Designing an antibody against a bacterial FeoA domain

The surface this antibody covers is mostly beta strand, with a few loops at its edges and a short stretch of helix to one side. It belongs to a bacterial FeoA domain-containing protein, and it offers a hydrophobic patch rich in methionine and leucine, some acidic side chains, and backbone groups available for hydrogen bonding.

Target sequence: MPLTKLETGGKARIAELSGERRYLSRITSIGLNVGCEIEMMQNVKSCPLLVYGRDTMIALNRAESDHILVEVL

The binder is an antibody Fv, made of a heavy and a light variable domain.

Starting design: VH: EVQLVQSGAEVKKPGASVKVSCKASGYTSTNYVIHWVRQAPGQGLEWIGYIAPKYNSGTYRRKFQGRVTMTADTSTSTVYMELSSLRSEDTAVYYCARRHQFEFGLAYWGQGTLVTVSS VL: DVQVTQSPSSLSASVGDRVTITCRSSQSLKMEFGGDLLSWYLHKPGKAPQLLIYEASSRASGVPDRFSGSGSGTDFTLTISSLQPEDFATYYCQQGYAFPFTFGQGTKVEIK

Predicted structure:
Amino acid sequence: MPLTKLETGGKARIAELSGERRYLSRITSIGLNVGCEIEMMQNVKSCPLLVYGRDTMIALNRAESDHILVEVL
Amino acid sequence: EVQLVQSGAEVKKPGASVKVSCKASGYTSTNYVIHWVRQAPGQGLEWIGYIAPKYNSGTYRRKFQGRVTMTADTSTSTVYMELSSLRSEDTAVYYCARRHQFEFGLAYWGQGTLVTVSS
Amino acid sequence: DVQVTQSPSSLSASVGDRVTITCRSSQSLKMEFGGDLLSWYLHKPGKAPQLLIYEASSRASGVPDRFSGSGSGTDFTLTISSLQPEDFATYYCQQGYAFPFTFGQGTKVEIK
């Protein structure tokens, strides 16, 4: 499912990354690769997503995060 | 208007447990985690952990692991923090707090609950 | 754990003074797609902490413009340009970048 559908408190694993090449390069450079486990810390309509992964807090653009597919844990 | 209202002050003996409540209003409680922070007399602020109300799950600071349990009742928009095996150093004011939707800081705080542990 | 350290631990000042408080983090707090996850709070006895600054330099809603934050990465500063009577309090920096969240030890601003 798209990361944008993971509700606050949800835990998931990144299954697929797609979309614009520069965005993917930035996402993978901070460690959000396929297989990375994350927790959704804040998913509120019209706001940035806030996830916790690789022992850090990460803010993500909502529109681009539709291209991050996750498997709910 | 976002509000967090906590339960009243408590006096406990060493070895007992305390359960502090934090009732949320003015927002959908499952959309945000609630953080718990305390301040012992003469000390700074100390983060304890958070609770995600939708899943009744959270993460605790390692020093509290095994003594703290955070729970949520989404039907009443209330979260709880229970601290067991109380010691005198657990005497503190306990706060619940929520992050602002845009301003990633802890913008909304409960009024605080004084927990006094004494023999 | 990420540690944040404030300086000074206390200071004495008069109304109208410029006050500067520093906060140093043991690692970078910079988000890839956002600002630095460093917040400043004002705390008075008997009251809840009040968020002053978020993302290192942005004022929270309703906070007077005499409060400003600056810095990035590991070094951060809170400045009060002209101290008012209501500003005598303890100030905390807090990193929200990594769990566990940690606060600086606090800076008590006292009336001279």
């Amino acid at each position: 499912m798209p990361l944008t559908k993971l509700e606050t408190g949800g835990k998931a694993r990144i299954a697929e990354l797609s979309g614009e090449r520069r965005y993917l390069s930035r996402i993978t450079s901070i460690g959000l690769n396929v297989g990375c486990e994350i927790e959704m810390m804040q998913n509120v309509k019209s706001c940035p997503l806030l996830v916790y992964g690789r022992d850090t807090m990460i803010a993500l653009n909502r529109a681009e995060s539709d291209h991050i597919l996750v498997e709910v844990l | 208007e976002v509000q967090l209202v906590q339960s009243g002050a408590e006096v406990k003996k060493p070895g007992a447990s305390v359960k502090v409540s934090c009732k949320a209003s003015g927002y959908t409680s499952t959309n945000y985690v609630i953080h718990w922070v305390r301040q012992a007399p003469g000390q700074g602020l100390e983060w304890i952990g958070y609770i995600a109300p939708k899943y009744n799950s959270g993460t605790y600071r390692r020093k509290f692991q095994g003594r703290v349990t955070m729970t949520a009742d989404t039907s009443t928009s209330t979260v709880y923090m229970e601290l067991s095996s109380l010691r005198s150093e657990d005497t503190a004011v306990y706060y619940c707090a929520r992050r602002h939707q845009f301003e990633f800081g802890l913008a909304y705080w409960g009024q605080g609950t004084l927990v006094t542990v004494s023999s | 754990d990420v540690q944040v350290t404030q300086s000074p631990s206390s200071l004495s000042a008069s109304v109208g003074d410029r006050v500067t408080i520093t906060c140093r983090s043991s690692q970078s707090l910079k988000m890839e797609f956002g600002g630095d996850l460093l917040s400043w709070y004002l705390h008075k006895p008997g009251k809840a902490p009040q968020l002053l600054i978020y993302e290192a330099s942005s004022r929270a809603s309703g906070v007077p413009d005499r409060f400003s934050g600056s810095g990035s990465g590991t070094d951060f500063t809170l400045t009060i340009s002209s101290l008012q009577p209501e500003d005598f309090a303890t100030y905390y920096c807090q990193q929200g970048y990594a769990f566990p969240f940690t606060f600086g030890q606090g800076t008590k601003v006292e009336i001279k």

Binder residues carry the prefix H: for the heavy chain or L: for the light chain, and target residues have no prefix. Numbering runs sequentially along each chain and follows no antibody scheme. All structures and binding effects here come from a computer model, and none has been measured. Each mutant is made from the best design so far, called the template, and compared with it.

Q: What happens with L:F33Y, which adds a hydroxyl to a ring in CDR-L1?

A: Predicted affinity falls sharply. The phenylalanine rests against R26 and I27 on the target's helix and L60 on a strand. The tyrosine touches R26 and I30 but leaves I27 and L60, and the binder shifts on the target. A polar hydroxyl probably fits poorly among these greasy side chains. The template is unchanged.

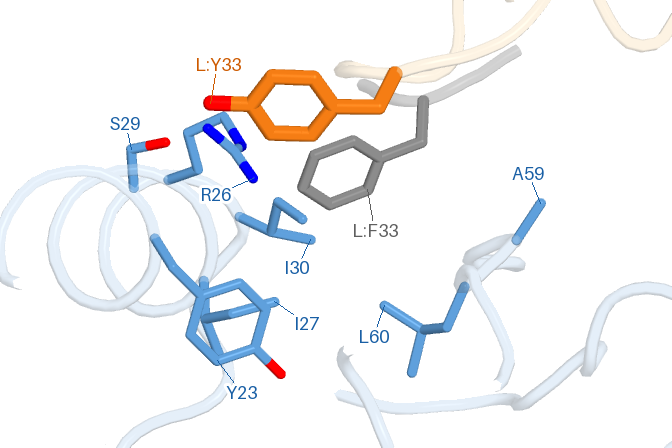
L:F33Y near target R26, I27, I30 and L60, with the old side chain in gray, the new one in orange and target residues in blue. Only one of the repeated predictions is pictured each time, with dashes for its possible hydrogen bonds; some don't hold up in repeat predictions, and the text doesn't count them.

Q: How does H:Y50L, in CDR-H2, fare?

A: Predicted binding is much weaker. The tyrosine hydrogen-bonds to E39 and lies against both E39 and M41. Leucine is shorter and has no group to make that bond. The model cannot place this mutant reliably, so its new contacts are unknown, and the tyrosine stays.

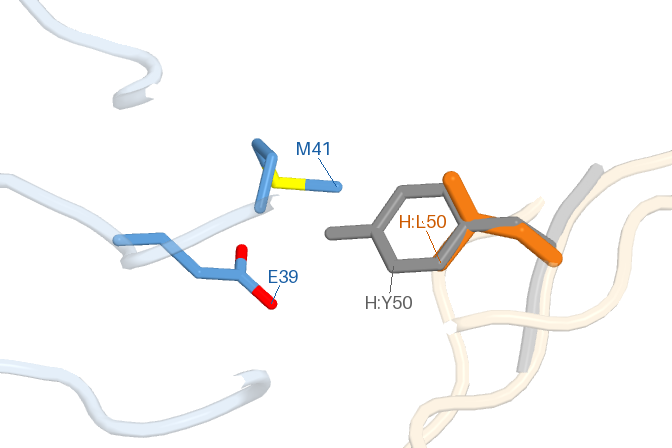
H:Y50L with target E39 and M41.

Q: What does L:Y97F, which removes a hydroxyl in CDR-L3, do?

A: Predicted affinity increases. Both rings touch T56, and both residues form a backbone-to-backbone hydrogen bond with M57, so the local contacts do not explain the gain. Elsewhere, H:H100 picks up a backbone hydrogen bond to Q42, which may reflect a subtle settling of the interface. L:Y97F joins the template.

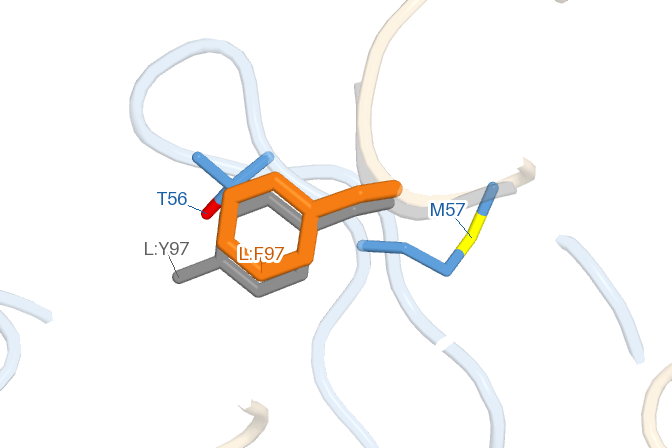
L:Y97F beside target T56 and M57.

Q: What about H:Y50W, a larger aromatic in CDR-H2?

A: This mutant is far less likely to bind, by the model, and is dropped. No dependable bound arrangement emerges. Tryptophan lacks the tyrosine's hydroxyl for bonding to E39, and its double ring may be too wide for the space beside M41.

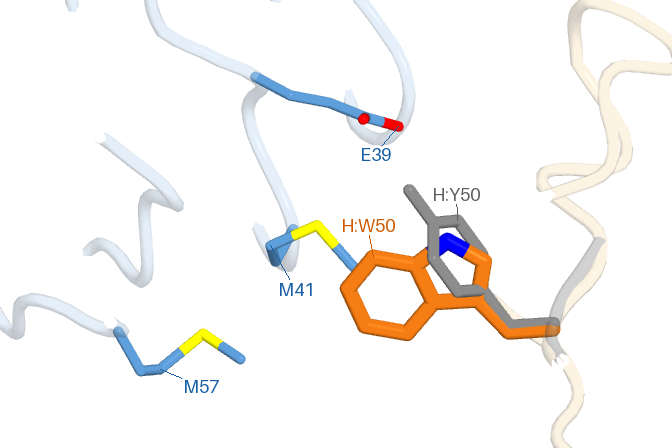
H:Y50W laid onto the template's pose, with target E39, M41 and M57.

Q: How does H:Q101E, which puts a negative charge in CDR-H3, turn out?

A: Predicted binding is stronger. The glutamine makes a backbone hydrogen bond to Q42 and touches C47 in a target loop. Glutamate keeps the bond and gives up the C47 contact. The charge may suit these surroundings, though no new contact accounts for the improvement. The template now carries L:Y97F + H:Q101E.

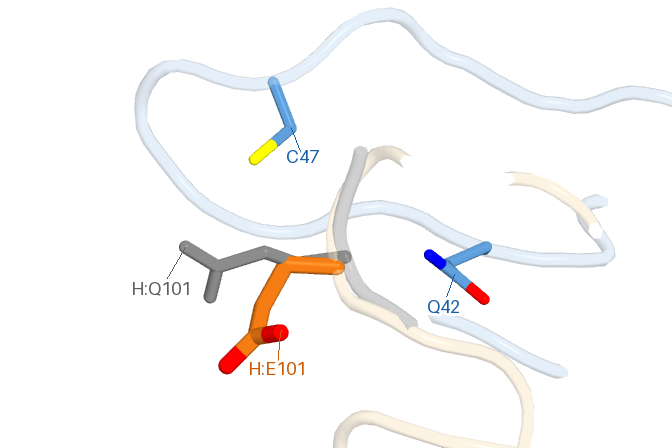
H:Q101E with target Q42 and C47.

Q: What follows from H:Y55I, a change from ring to branched chain in CDR-H2?

A: Predicted affinity decreases greatly. The tyrosine lies across T8, G9 and G10, while isoleucine reaches only G9. Glycines leave a strand's backbone exposed, and a flat ring probably covers that surface better than a branched chain can. The edit is discarded.

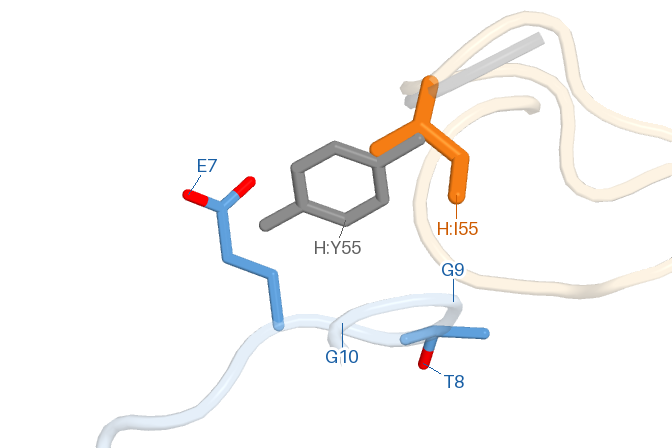
H:Y55I by target E7, T8, G9 and G10.

Q: Does L:M31I, exchanging one hydrophobic residue for another in CDR-L1, make a difference?

A: Its predicted effect is negative. In the template, methionine sits against I58 and A59, whereas isoleucine only grazes M57 and A59. The longer, more flexible side chain seems better able to reach this strand, and it stays.

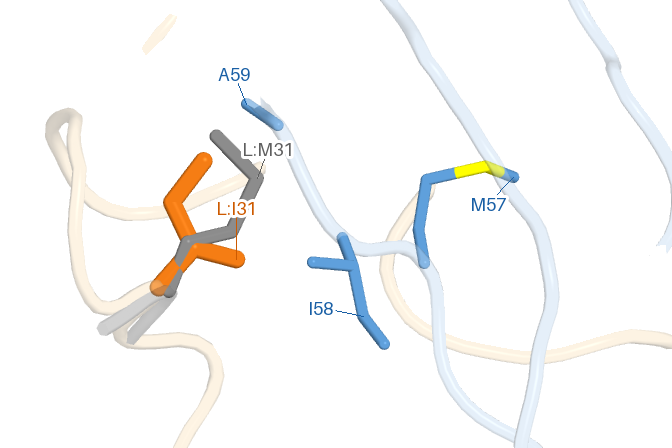
L:M31I alongside target M57, I58 and A59.

Q: What is the effect of H:K54N in CDR-H2?

A: Predicted affinity falls. Lysine leans on E7 and forms a salt bridge with it. Asparagine still hydrogen-bonds to E7, but a neutral amide apparently cannot replace the attraction between opposite charges. The template keeps its lysine.

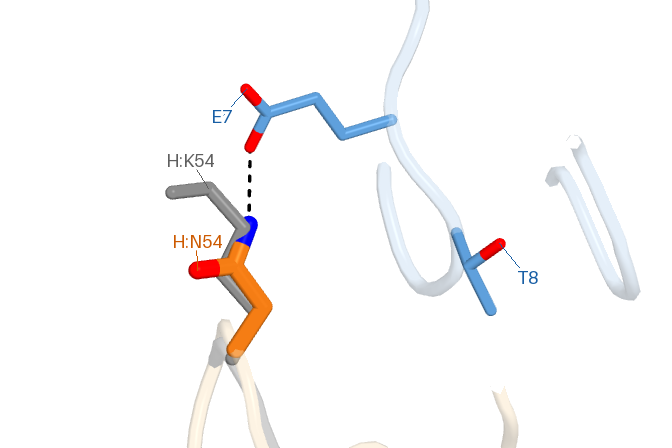
H:K54N with target E7 and T8.

Q: How does the model respond to H:V33W in CDR-H1?

A: Predicted binding becomes far weaker. Valine contacts M41. Tryptophan keeps that contact, reaches G9 and hydrogen-bonds to the backbone of M40. However, H:Y32 loses its packing against Q42, H:Y50 against E39, and H:Y55 against T8. The bulky ring seems to gain its contacts at its neighbours' expense, so valine remains.

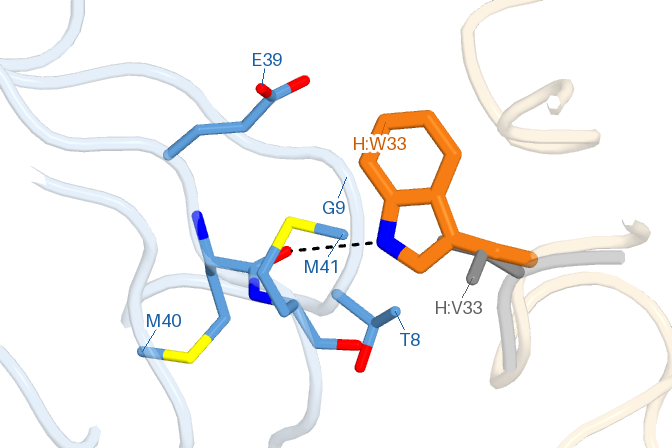
H:V33W among target T8, G9, E39, M40 and M41.

Q: What happens when L:F97R brings a positive charge into CDR-L3?

A: Predicted affinity is about the same. Arginine loses the ring's contact with T56 but preserves the backbone-to-backbone bond with M57. That suggests the main chain does much of the work here and a ring is optional. With no clear gain, the template retains phenylalanine.

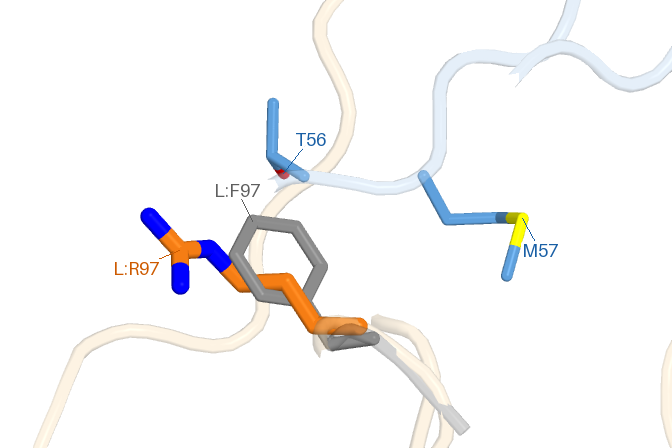
L:F97R next to target T56 and M57.

Q: And H:N31Y, which adds a ring to CDR-H1?

A: The mutant is less likely to bind, by the model. Either residue makes a backbone hydrogen bond to T8, and the ring finds no new partner. H:R99 gains a contact with Q42, so the contacts do not explain the decline. The edit is left out.

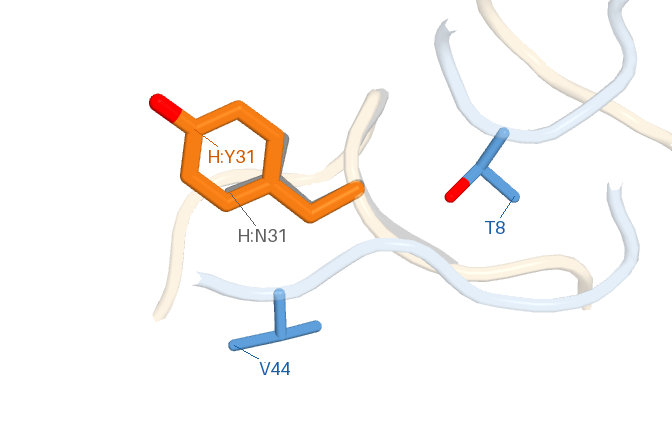
H:N31Y with target T8 and V44.

Q: How does H:Y50H, a smaller polar ring in CDR-H2, compare with the template?

A: Predicted affinity decreases, though less than with leucine or tryptophan. Histidine still touches M41 but loses both the packing and the hydrogen bond with E39. A new contact between H:R99 and Q42 does not make up the difference. The small ring probably fits the site without reaching the glutamate, and tyrosine stays.

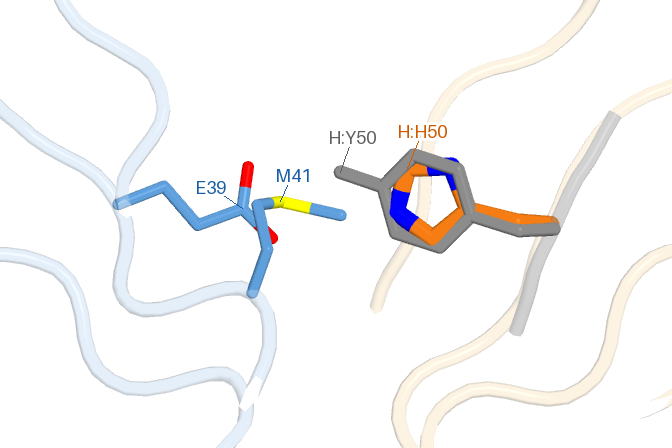
H:Y50H beside target E39 and M41.

Q: What does H:Y50R do at the same position?

A: The predicted effect is strongly negative. Arginine could in principle pair with E39, the tyrosine's partner. Instead the binder moves, and the arginine forms a salt bridge with E71, touches A15 and hydrogen-bonds to its backbone. H:Y32 and H:H100 lose their interactions with Q42, and H:Y55 leaves T8. The new salt bridge appears poor compensation for the original fit, and the template stands.

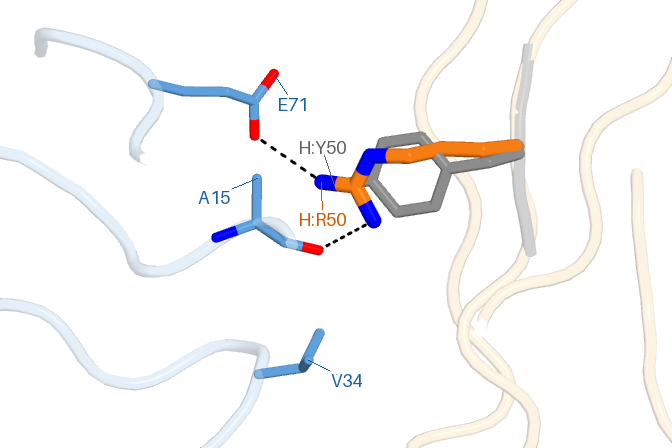
H:Y50R with target A15, V34 and E71, the old binder laid onto the new pose.

Q: What comes of H:E101L, which makes this CDR-H3 position hydrophobic?

A: Predicted affinity falls steeply. Leucine keeps the backbone hydrogen bond to Q42 and adds contacts with V44 and C47, but neighbouring H:H100 loses its own backbone bond to Q42. Drawing the side chain toward the target loop may pull CDR-H3 out of position, and losing the charge may also matter. Glutamate is retained.

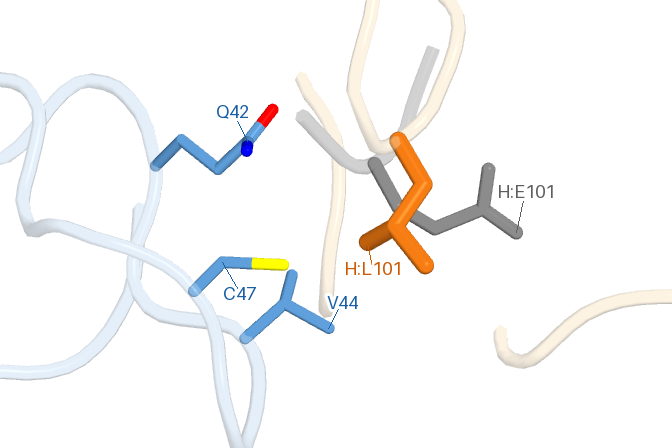
H:E101L near target Q42, V44 and C47.

Q: On the light chain, how does L:F101L in CDR-L3 fare?

A: Predicted binding is essentially unchanged. Phenylalanine touches M57, while leucine makes no consistent contact with the target. In the template, L:L37 and L:F99 also cover M57, which may make this ring dispensable. The edit is not carried forward.

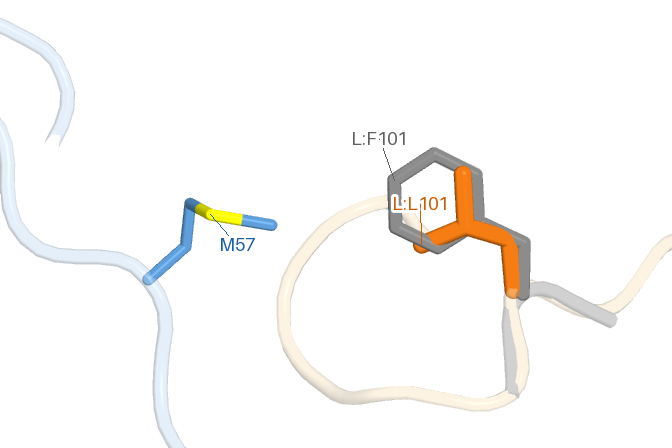
L:F101L with target M57.

The best design overall is L:Y97F + H:Q101E. Its predicted binding is much stronger than that of the starting design, and the model is confident in its interface.

Final design: VH: EVQLVQSGAEVKKPGASVKVSCKASGYTSTNYVIHWVRQAPGQGLEWIGYIAPKYNSGTYRRKFQGRVTMTADTSTSTVYMELSSLRSEDTAVYYCARRHEFEFGLAYWGQGTLVTVSS VL: DVQVTQSPSSLSASVGDRVTITCRSSQSLKMEFGGDLLSWYLHKPGKAPQLLIYEASSRASGVPDRFSGSGSGTDFTLTISSLQPEDFATYYCQQGFAFPFTFGQGTKVEIK

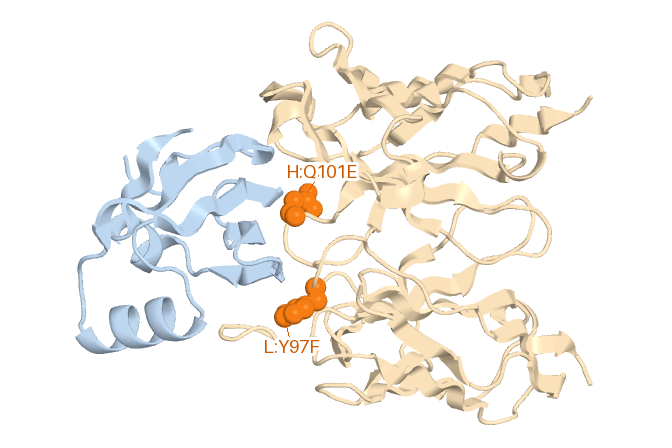
The whole final complex, with the target in pale blue, the binder in pale orange and the side chains of L:Y97F + H:Q101E as orange spheres.

On the heavy chain, the predictions favor a CDR-H2 closely matched to this target: tyrosine at H:50 to span E39 and M41, a flat ring at H:55 over T8 to G10, and a positive charge at H:54 facing E7. In CDR-H1, they prefer compact valine at H:33 and asparagine at H:31 to the large rings tried. At H:101, glutamate does better than glutamine and far better than leucine, with backbone hydrogen bonds tying both H:100 and H:101 to Q42.

On the light chain, they favor phenylalanine at L:33 against the helix and L60, and flexible methionine at L:31 over I58 and A59. L:97 bonds to M57 through its backbone, and there phenylalanine improves on tyrosine while arginine does about as well as phenylalanine. L:101 tolerates leucine. L:F99 contacts M41, Y52 and M57, though no mutant tests its importance.

The changes to avoid, by the model, are a hydroxyl at L:33, removal of the polar partners of E7 and E39, loss of the ring over the glycines, and side chains that gain contacts of their own while costing their neighbours theirs.